# Antibody Fv variants against an archaeal SUI1 homolog

## The starting interface

The starting design is an antibody Fv modelled against the archaeal protein translation factor SUI1 homolog. All structures and outcomes here come from prediction, and none has been measured.

Target: MPEICPKCGLPKEICACDILDKEEVRKIKVYATKKRFRKLVTIIEGLDGERLEQTAKELKQKLACGGTVKDGVIILQGNHTQKMKAMLKAQNYPEESITVIYGLN

Starting design: VH: EVQLVQSGAEVKKPGSSVKVSCKASGGGLIFFLVSWVRQAPGQGLEWMGGILPFWDMANYAQKFQGRVTITADESTSTAYMELSSLRSEDTAVYYCARRGVGINLLGKDSWGQGTLVTVSS VL: NFMLTQPHSVSESPGKTVTISCTRSSGKIENYFVYWYQQRPGSAPTTVIYRNNKRPSGVPDRFSGSIDSSSNSASLTISGLKTEDEADYYCQSDDDSLQQFVFGGGTKLTVL

Computed backbone of the complex, before any changes:
């Protein structure tokens, strides 16, 4: 059973409460989760809309994985959390803006 | 700018079921909490349940548990609410509403126009 | 199993300030988010306050939300009242499992 945020009632892996409560600057959040049909994906949220599509294209190419952009979020097939901080840094995102959640239930 | 467009009004007999659709135009539903809320004539708002479409996680108000089913189709950006064993007191306007749950989507809430369901004896 | 209690109606003159209360019957209100919705006659609701005190894009800054822990209540405050603000207003709060979304009974605001 997924752990639930006590304040907003959403699964903790998807809720924004901890990140937004602590930071005034927009944060990039990276996590792995299982979507419907138990497919493992890496989610990247908080990216600037102007760079969103280009970032997704570069990540898919460098990781040789499938993925898409929906609702301002990059969705990549597989768990790429271990590499993601370095890859976003290489695309000139500030390291201090990147939070990677490494756990998966 | 993103509109939730619901299916048209329905007239139903007691004991039957109704399924109302809610399509997001120009946007998606997958990183939203999609709720179904009804309003009986002259009454306030009543939450029926909701779904997190990307995760296919639905939750229902205790009052409707066993009678309501909420689903979503990511490919068409459409959510559905089905209410079974209809009674005259189920006559109401049924709204869908989405609440952004991702960092970039907080505050990007919207409501559908409502669907009148009339249960006539 | 909690309730949110709102006054049935409030009225105030254009240009003035009105406050609509929303009192939670059990559990500490500061532990949960409060949302506020405006519903004009014949229309669907719209969100005017999310997460206690934040405004969606397009909502005027004369709408504000607050939490008072001592009275276990939330408040919607509308300053510089305009005739277009005449509507029903609902508060809503969540629980920690999404098993209890609860709306207040609604408040009819009349702008005289």
């Amino acid at each position: 059973m997924p752990e639930i945020c006590p304040k907003c009632g959403l699964p903790k892996e998807i809720c924004a409460c901890d990140i937004l409560d602590k930071e005034e600057v927009r944060k990039i959040k990276v996590y792995a989760t299982k979507k419907r049909f138990r497919k493992l994906v890496t989610i990247i949220e908080g990216l600037d809309g102007e760079r969103l599509e280009q970032t997704a294209k570069e990540l898919k190419q460098k990781l040789a994985c499938g993925g898409t952009v929906k609702d301002g979020v990059i969705i990549l097939q597989g768990n790429h959390t271990q590499k993601m901080k370095a890859m976003l840094k290489a695309q000139n995102y500030p390291e201090e803006s990147i939070t990677v959640i490494y756990g998966l239930n | 700018e993103v509109q939730l467009v619901q299916s048209g009004a329905e007239v139903k007999k007691p004991g039957s079921s109704v399924k109302v659709s809610c399509k997001a135009s120009g946007g998606g539903l997958i990183f939203f909490l999609v709720s179904w809320v009804r309003q009986a004539p002259g009454q306030g708002l009543e939450w029926m349940g909701g779904i997190l479409p990307f995760w296919d996680m639905a939750n229902y108000a205790q009052k409707f548990q066993g009678r309501v089913t909420i689903t979503a189709d990511e490919s068409t950006s459409t959510a559905y609410m089905e209410l079974s064993s209809l009674r005259s007191e189920d006559t109401a306007v049924y709204y869908c509403a989405r609440r952004g749950v991702g960092i970039n989507l907080l505050g990007k809430d919207s409501w559908g126009q409502g669907t009148l369901v009339t249960v006539s004896s | 199993n909690f309730m949110l209690t709102q006054p049935h109606s409030v009225s105030e003159s254009p240009g003035k300030t009105v406050t609509i209360s929303c009192t939670r019957s059990s559990g500490k209100i500061e532990n949960y988010f409060v949302y506020w919705y405006q519903q004009r006659p014949g229309s669907a609701p719209t969100t005017v306050i999310y997460r206690n005190n934040k405004r969606p894009s397009g909502v005027p800054d004369r709408f504000s939300g607050s939490i008072d822990s001592s009275s276990n209540s939330a408040s919607l405050t509308i300053s510089g009242l305009k005739t277009e603000d005449e509507a029903d207003y609902y508060c809503q709060s969540d629980d920690d499992s999404l098993q209890q979304f609860v709306f207040g009974g609604g408040t009819k605001l009349t702008v005289l």

Binder residues carry the prefix H: (heavy chain) or L: (light chain), while target residues have none. Numbering is sequential along each chain, not by an antibody scheme.

H:F31 and H:F54 cover a hydrophobic patch on the target's strands, formed by V41, I43, V73 and I75. H:L52, H:W55 and H:V101 meet the loop bearing L10, P11 and I14, and CDR-H3 extends to E45 and G46. The light chain lies against the N-terminal region, including P6, K7 and C8. Each trial is compared with the baseline, the best design up to that point.

## CDR-H2 beside I14 and T33

Trial 1 combines H:W55E and H:L105H. The tryptophan packs against I14 and hydrogen-bonds to T33, while the leucine only grazes D71. Predicted affinity is lower, and neither substitution is kept. The variant has no reliable pose. Glutamate probably covers I14 poorly, though its effect cannot be separated from the histidine's.

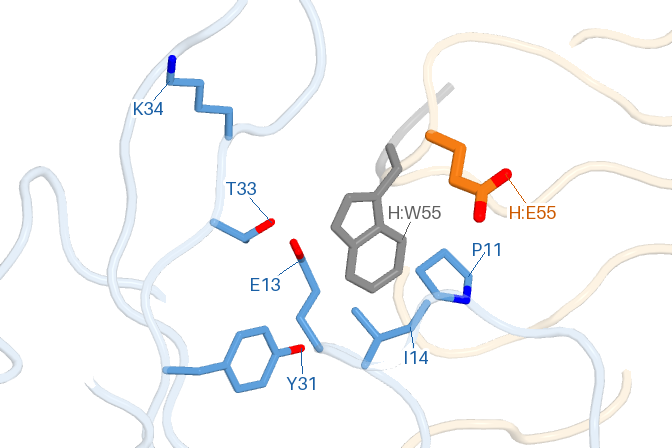
H:W55E is overlaid on the baseline pose near I14 and T33, with the old side chain gray, the new one orange and target residues blue. Dashes in these pictures mark polar contacts in a single prediction; the discussion ignores those that don't recur across predictions.

Trial 2 makes H:W55Y alone, placing a different aromatic ring at the I14 and T33 contact. The result is a poorer predicted binder and is dropped. Its placement is uncertain, but aromatic character seems insufficient: the indole's size and hydrogen-bond geometry may both matter.

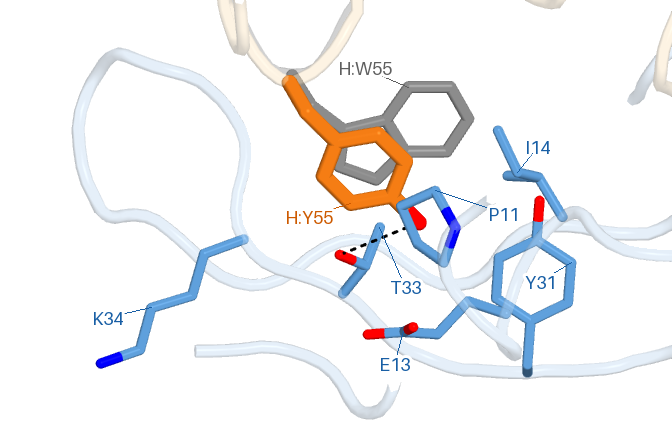
H:W55Y is shown with target P11, I14, Y31 and T33.

## CDR-H3 around E45 and G46, with light-chain contacts

Trial 3 pairs H:N104Q with L:F33E. The asparagine rests on G46, and the phenylalanine on K7, C8 and C17. Together the substitutions are expected to reduce affinity, so the baseline stands. No dependable pose emerges. Either the longer amide or a charge beside the cysteines could be responsible.

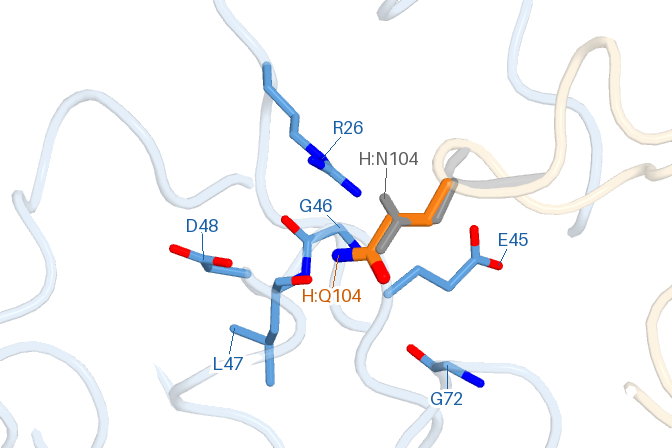
H:N104Q is overlaid on the baseline pose near target E45, G46 and G72.

In trial 4, H:N104T alters only the residue against G46. Predicted binding is weaker, and asparagine stays. The new contacts cannot be assigned, but branched threonine, like the longer glutamine, may fit poorly so close to the target backbone.

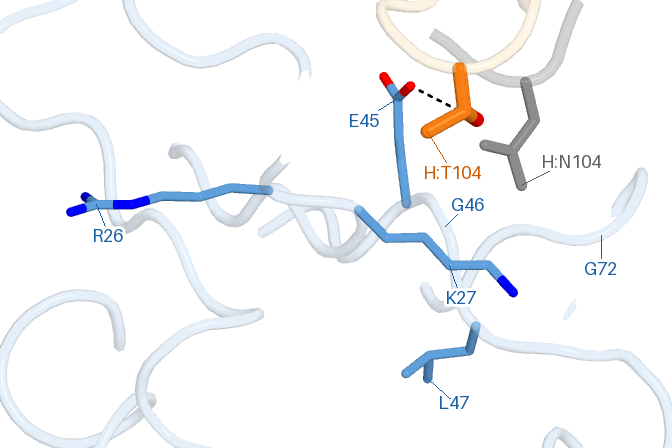
H:N104T is shown with target E45, G46, L47 and G72.

Trial 5 introduces H:G102Y where glycine makes only glancing contact with E45. This variant is expected to be a weaker binder and is set aside. It cannot be placed with confidence, possibly because a large ring crowds the space between CDR-H3 and the target.

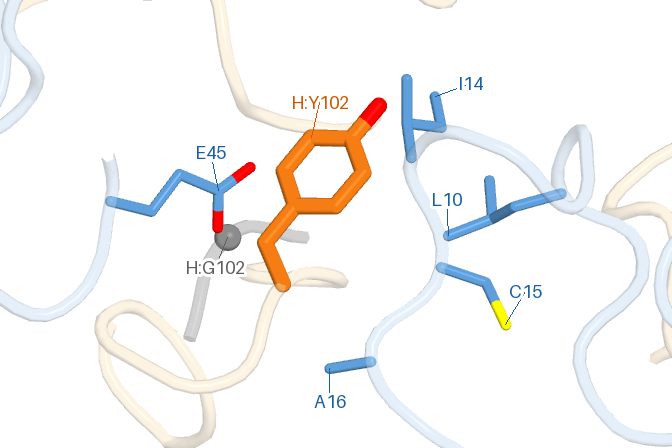
H:G102Y is overlaid on the baseline pose near target L10, I14 and E45.

Trial 6 combines H:I103V and L:S97R. The isoleucine contacts I19, K29 and E45, with a backbone hydrogen bond to E45, while the serine skims I4. Predicted affinity is lower, and both original residues remain. The pose is unresolved. Valine may fill the site less fully, although the arginine could also contribute.

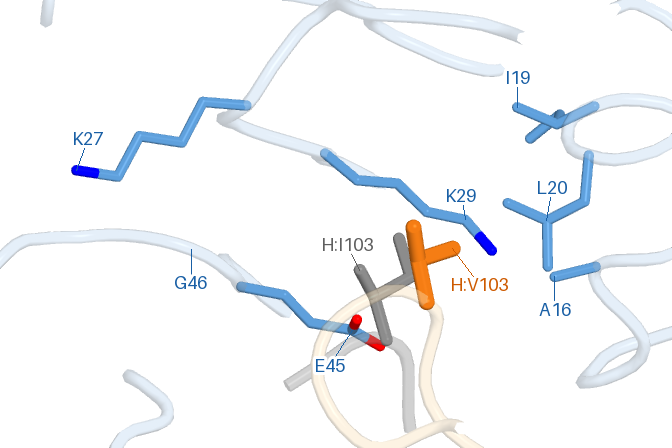
H:I103V is shown with target I19, L20, K29 and E45.

Trial 7 changes the same isoleucine through H:I103H and adds L:R51L, at an arginine on the fringe of C8 and C17. The pair gives a poorer predicted binder and is discarded. Again there is no trustworthy pose. Polar histidine may be ill suited to aliphatic packing, but it is not tested alone. The repeated loss of a pose also suggests that the starting interface is marginal.

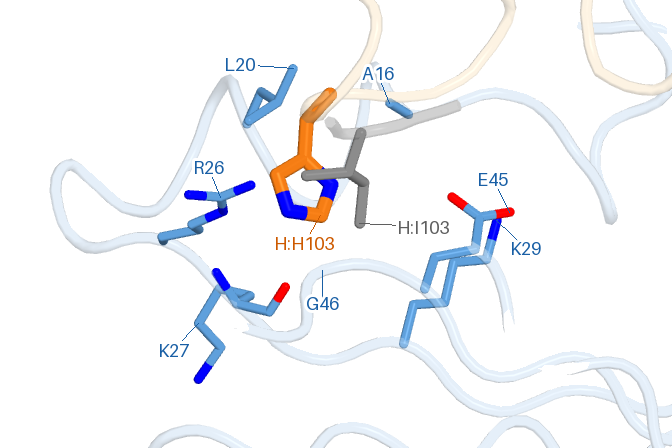
H:I103H is overlaid on the baseline pose near target L20, K29 and E45.

## CDR-L3 at the N-terminal loop and CDR-H3 at the strands

Trial 8 makes L:D94W, replacing an aspartate that scarcely reaches C8. Predicted affinity is much higher, and the variant becomes the baseline. The tryptophan lies against I4, P6 and G9, and H:I103 gains contact with G46. A broad ring probably suits this nonpolar stretch far better than a short, charged side chain.

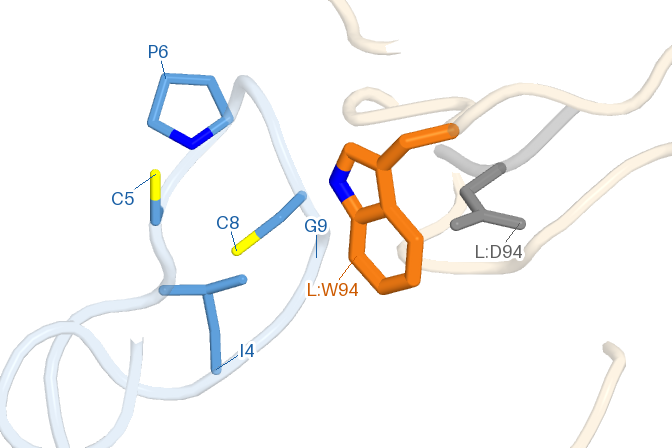
L:D94W is shown with target I4, P6, C8 and G9.

Trial 9 applies H:G102T to the glycine near E45. The substitution is expected to enhance affinity and is carried forward. Threonine packs against E45 and V73, although a backbone hydrogen bond between H:G28 and D71 is lost. A small side chain may fill a gap too tight for tyrosine, though tyrosine was tried on an earlier baseline.

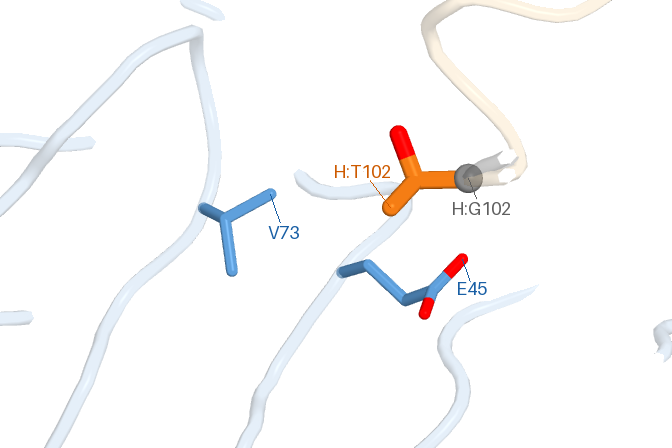
H:G102T is shown with target E45 and V73.

## The light-chain surface and CDR-H2

In trial 10, L:Q99V replaces a glutamine that brushes I4. Predicted binding is about the same, and the baseline is retained. Valine makes only faint contact with M1, suggesting a peripheral position.

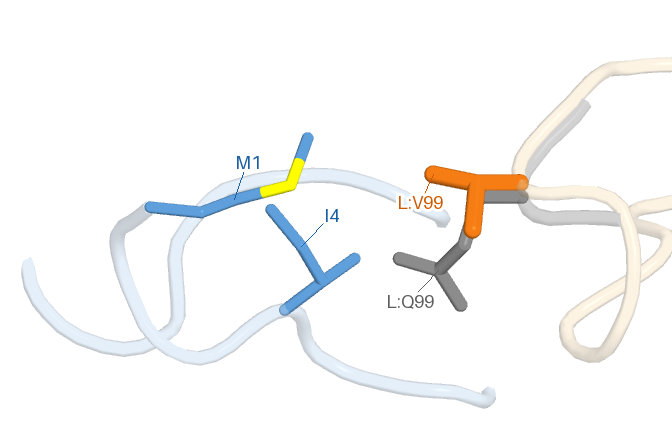
L:Q99V is shown with target M1 and I4.

Trial 11, L:F33W, enlarges the ring on K7, C8 and C17, at a residue whose backbone hydrogen-bonds to that of K7. Predicted affinity is essentially unchanged, so phenylalanine stays. Tryptophan reproduces these contacts, and the smaller ring apparently covers the available surface already.

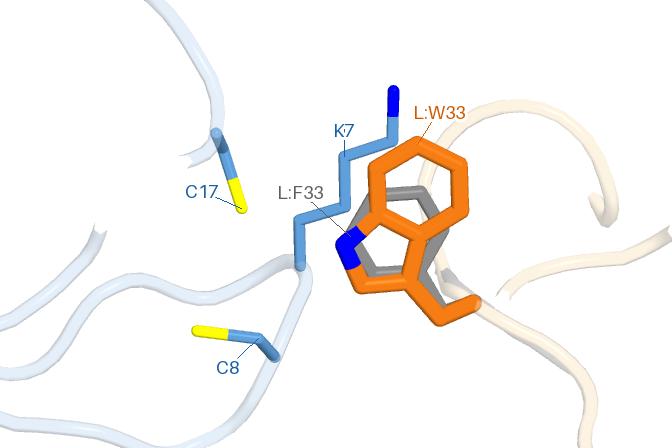
L:F33W is shown with target K7, C8 and C17.

Trial 12 combines H:F54Y and L:W94F. H:F54 sits on K35, V41, I43 and I75 and shares a backbone hydrogen bond with R36, while L:W94 covers I4, P6 and G9. The variant is expected to be a weaker binder and is not kept. H:Y54 retains K35 and I43 but loses V41, I75 and the R36 bond. L:F94 keeps the tryptophan's partners, H:E74 gains a salt bridge to K35, and L:F101 gains packing against G9. The losses point to a hydroxyl poorly accommodated on the hydrophobic patch, but neither substitution is isolated.

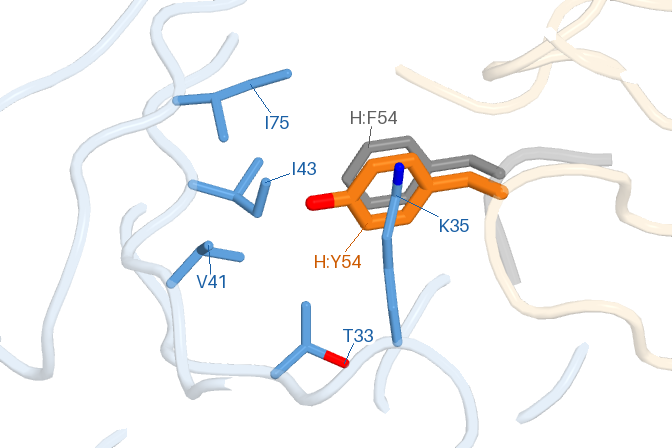
H:F54Y is shown with target K35, V41, I43 and I75.

Trial 13 makes L:F101V, replacing a ring in light contact with C8 and G9. Predicted affinity hardly moves, and the baseline stands. Valine has no persistent target contact, so the ring's contribution is probably small.

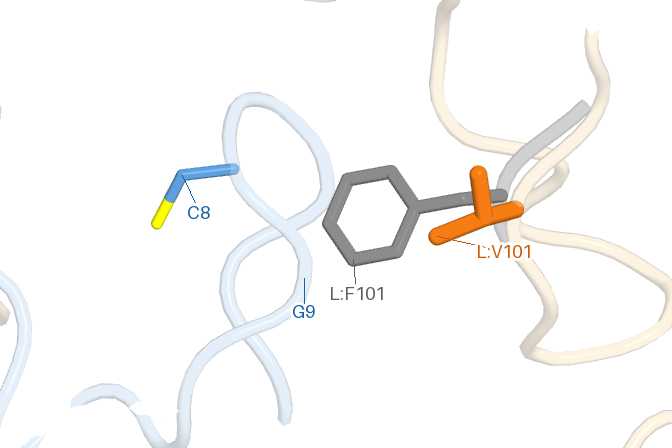
L:F101V is shown with target C8 and G9.

## Contacts around K70, D71 and P6

Trial 14 pairs H:I30S with H:L105Q. The isoleucine leans on K70, while the leucine has no stable target contact in this baseline. Predicted binding is stronger, and both substitutions enter the baseline. Serine stays against K70 and hydrogen-bonds to it, glutamine hydrogen-bonds to the D71 backbone, and H:F31 gains contact with D71. Polar side chains plausibly match this charged edge better, though the gain cannot be assigned to either alone.

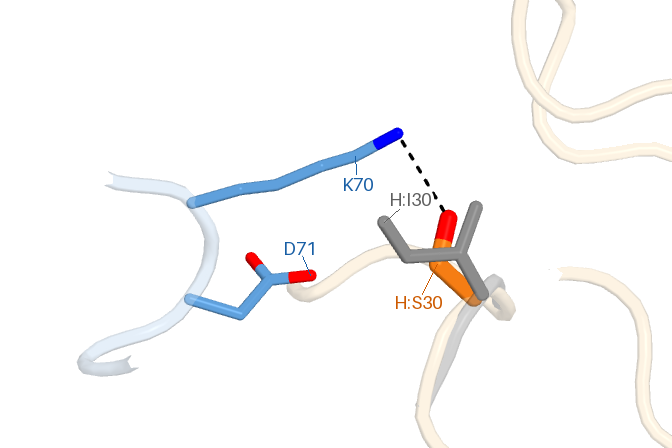
H:I30S is shown with target K70 and D71.

Trial 15 introduces L:W94Y at the ring covering I4, P6 and G9. The variant is a comparable predicted binder, and tryptophan is retained. Tyrosine touches the same residues, while H:E74 gains a salt bridge to R36 and H:N104 a hydrogen bond to the G72 backbone, with no evident net benefit. This site appears to accept more than one kind of aromatic ring.

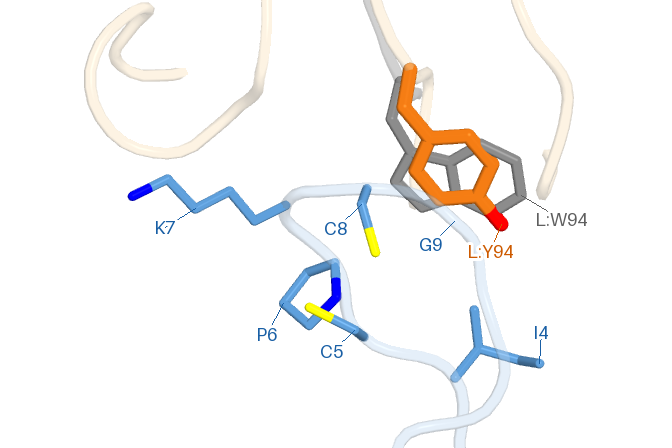
L:W94Y is shown with target I4, P6 and G9.

## The whole interface

The best design is the trial 14 variant, carrying L:D94W, H:G102T, H:I30S and H:L105Q. It has a confidently modelled interface and is a far better predicted binder than the start.

Final design: VH: EVQLVQSGAEVKKPGSSVKVSCKASGGGLSFFLVSWVRQAPGQGLEWMGGILPFWDMANYAQKFQGRVTITADESTSTAYMELSSLRSEDTAVYYCARRGVTINQLGKDSWGQGTLVTVSS VL: NFMLTQPHSVSESPGKTVTISCTRSSGKIENYFVYWYQQRPGSAPTTVIYRNNKRPSGVPDRFSGSIDSSSNSASLTISGLKTEDEADYYCQSWDDSLQQFVFGGGTKLTVL

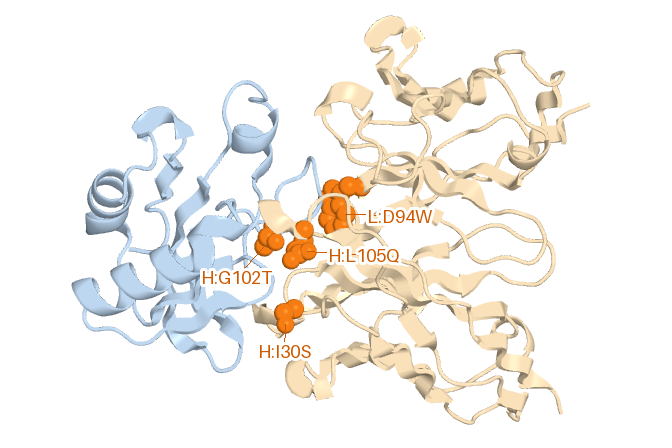
The final complex shows the target in pale blue and the binder in pale orange, with side chains that differ from the start as orange spheres.

The predictions favor aromatic coverage of the target's N-terminal loop. The largest gain comes at L:94, where tryptophan or tyrosine covers I4, P6 and G9, and either phenylalanine or tryptophan serves at L:33. On the heavy chain, they favor keeping H:F54 on the hydrophobic strand patch, H:W55 against I14 and T33, and H:I103 and H:N104 by E45 and G46, although the evidence for H:F54 and H:I103 comes from paired substitutions. A compact threonine suits H:102, and neutral hydrogen-bonding side chains at H:30 and H:105 together suit the K70 and D71 edge.

L:99 and L:101 appear to contribute little. The predictions argue against aspartate at L:94, a bulky ring at H:102, tyrosine at H:55 and threonine at H:104, and more tentatively against polar or charged groups at the hydrophobic contacts.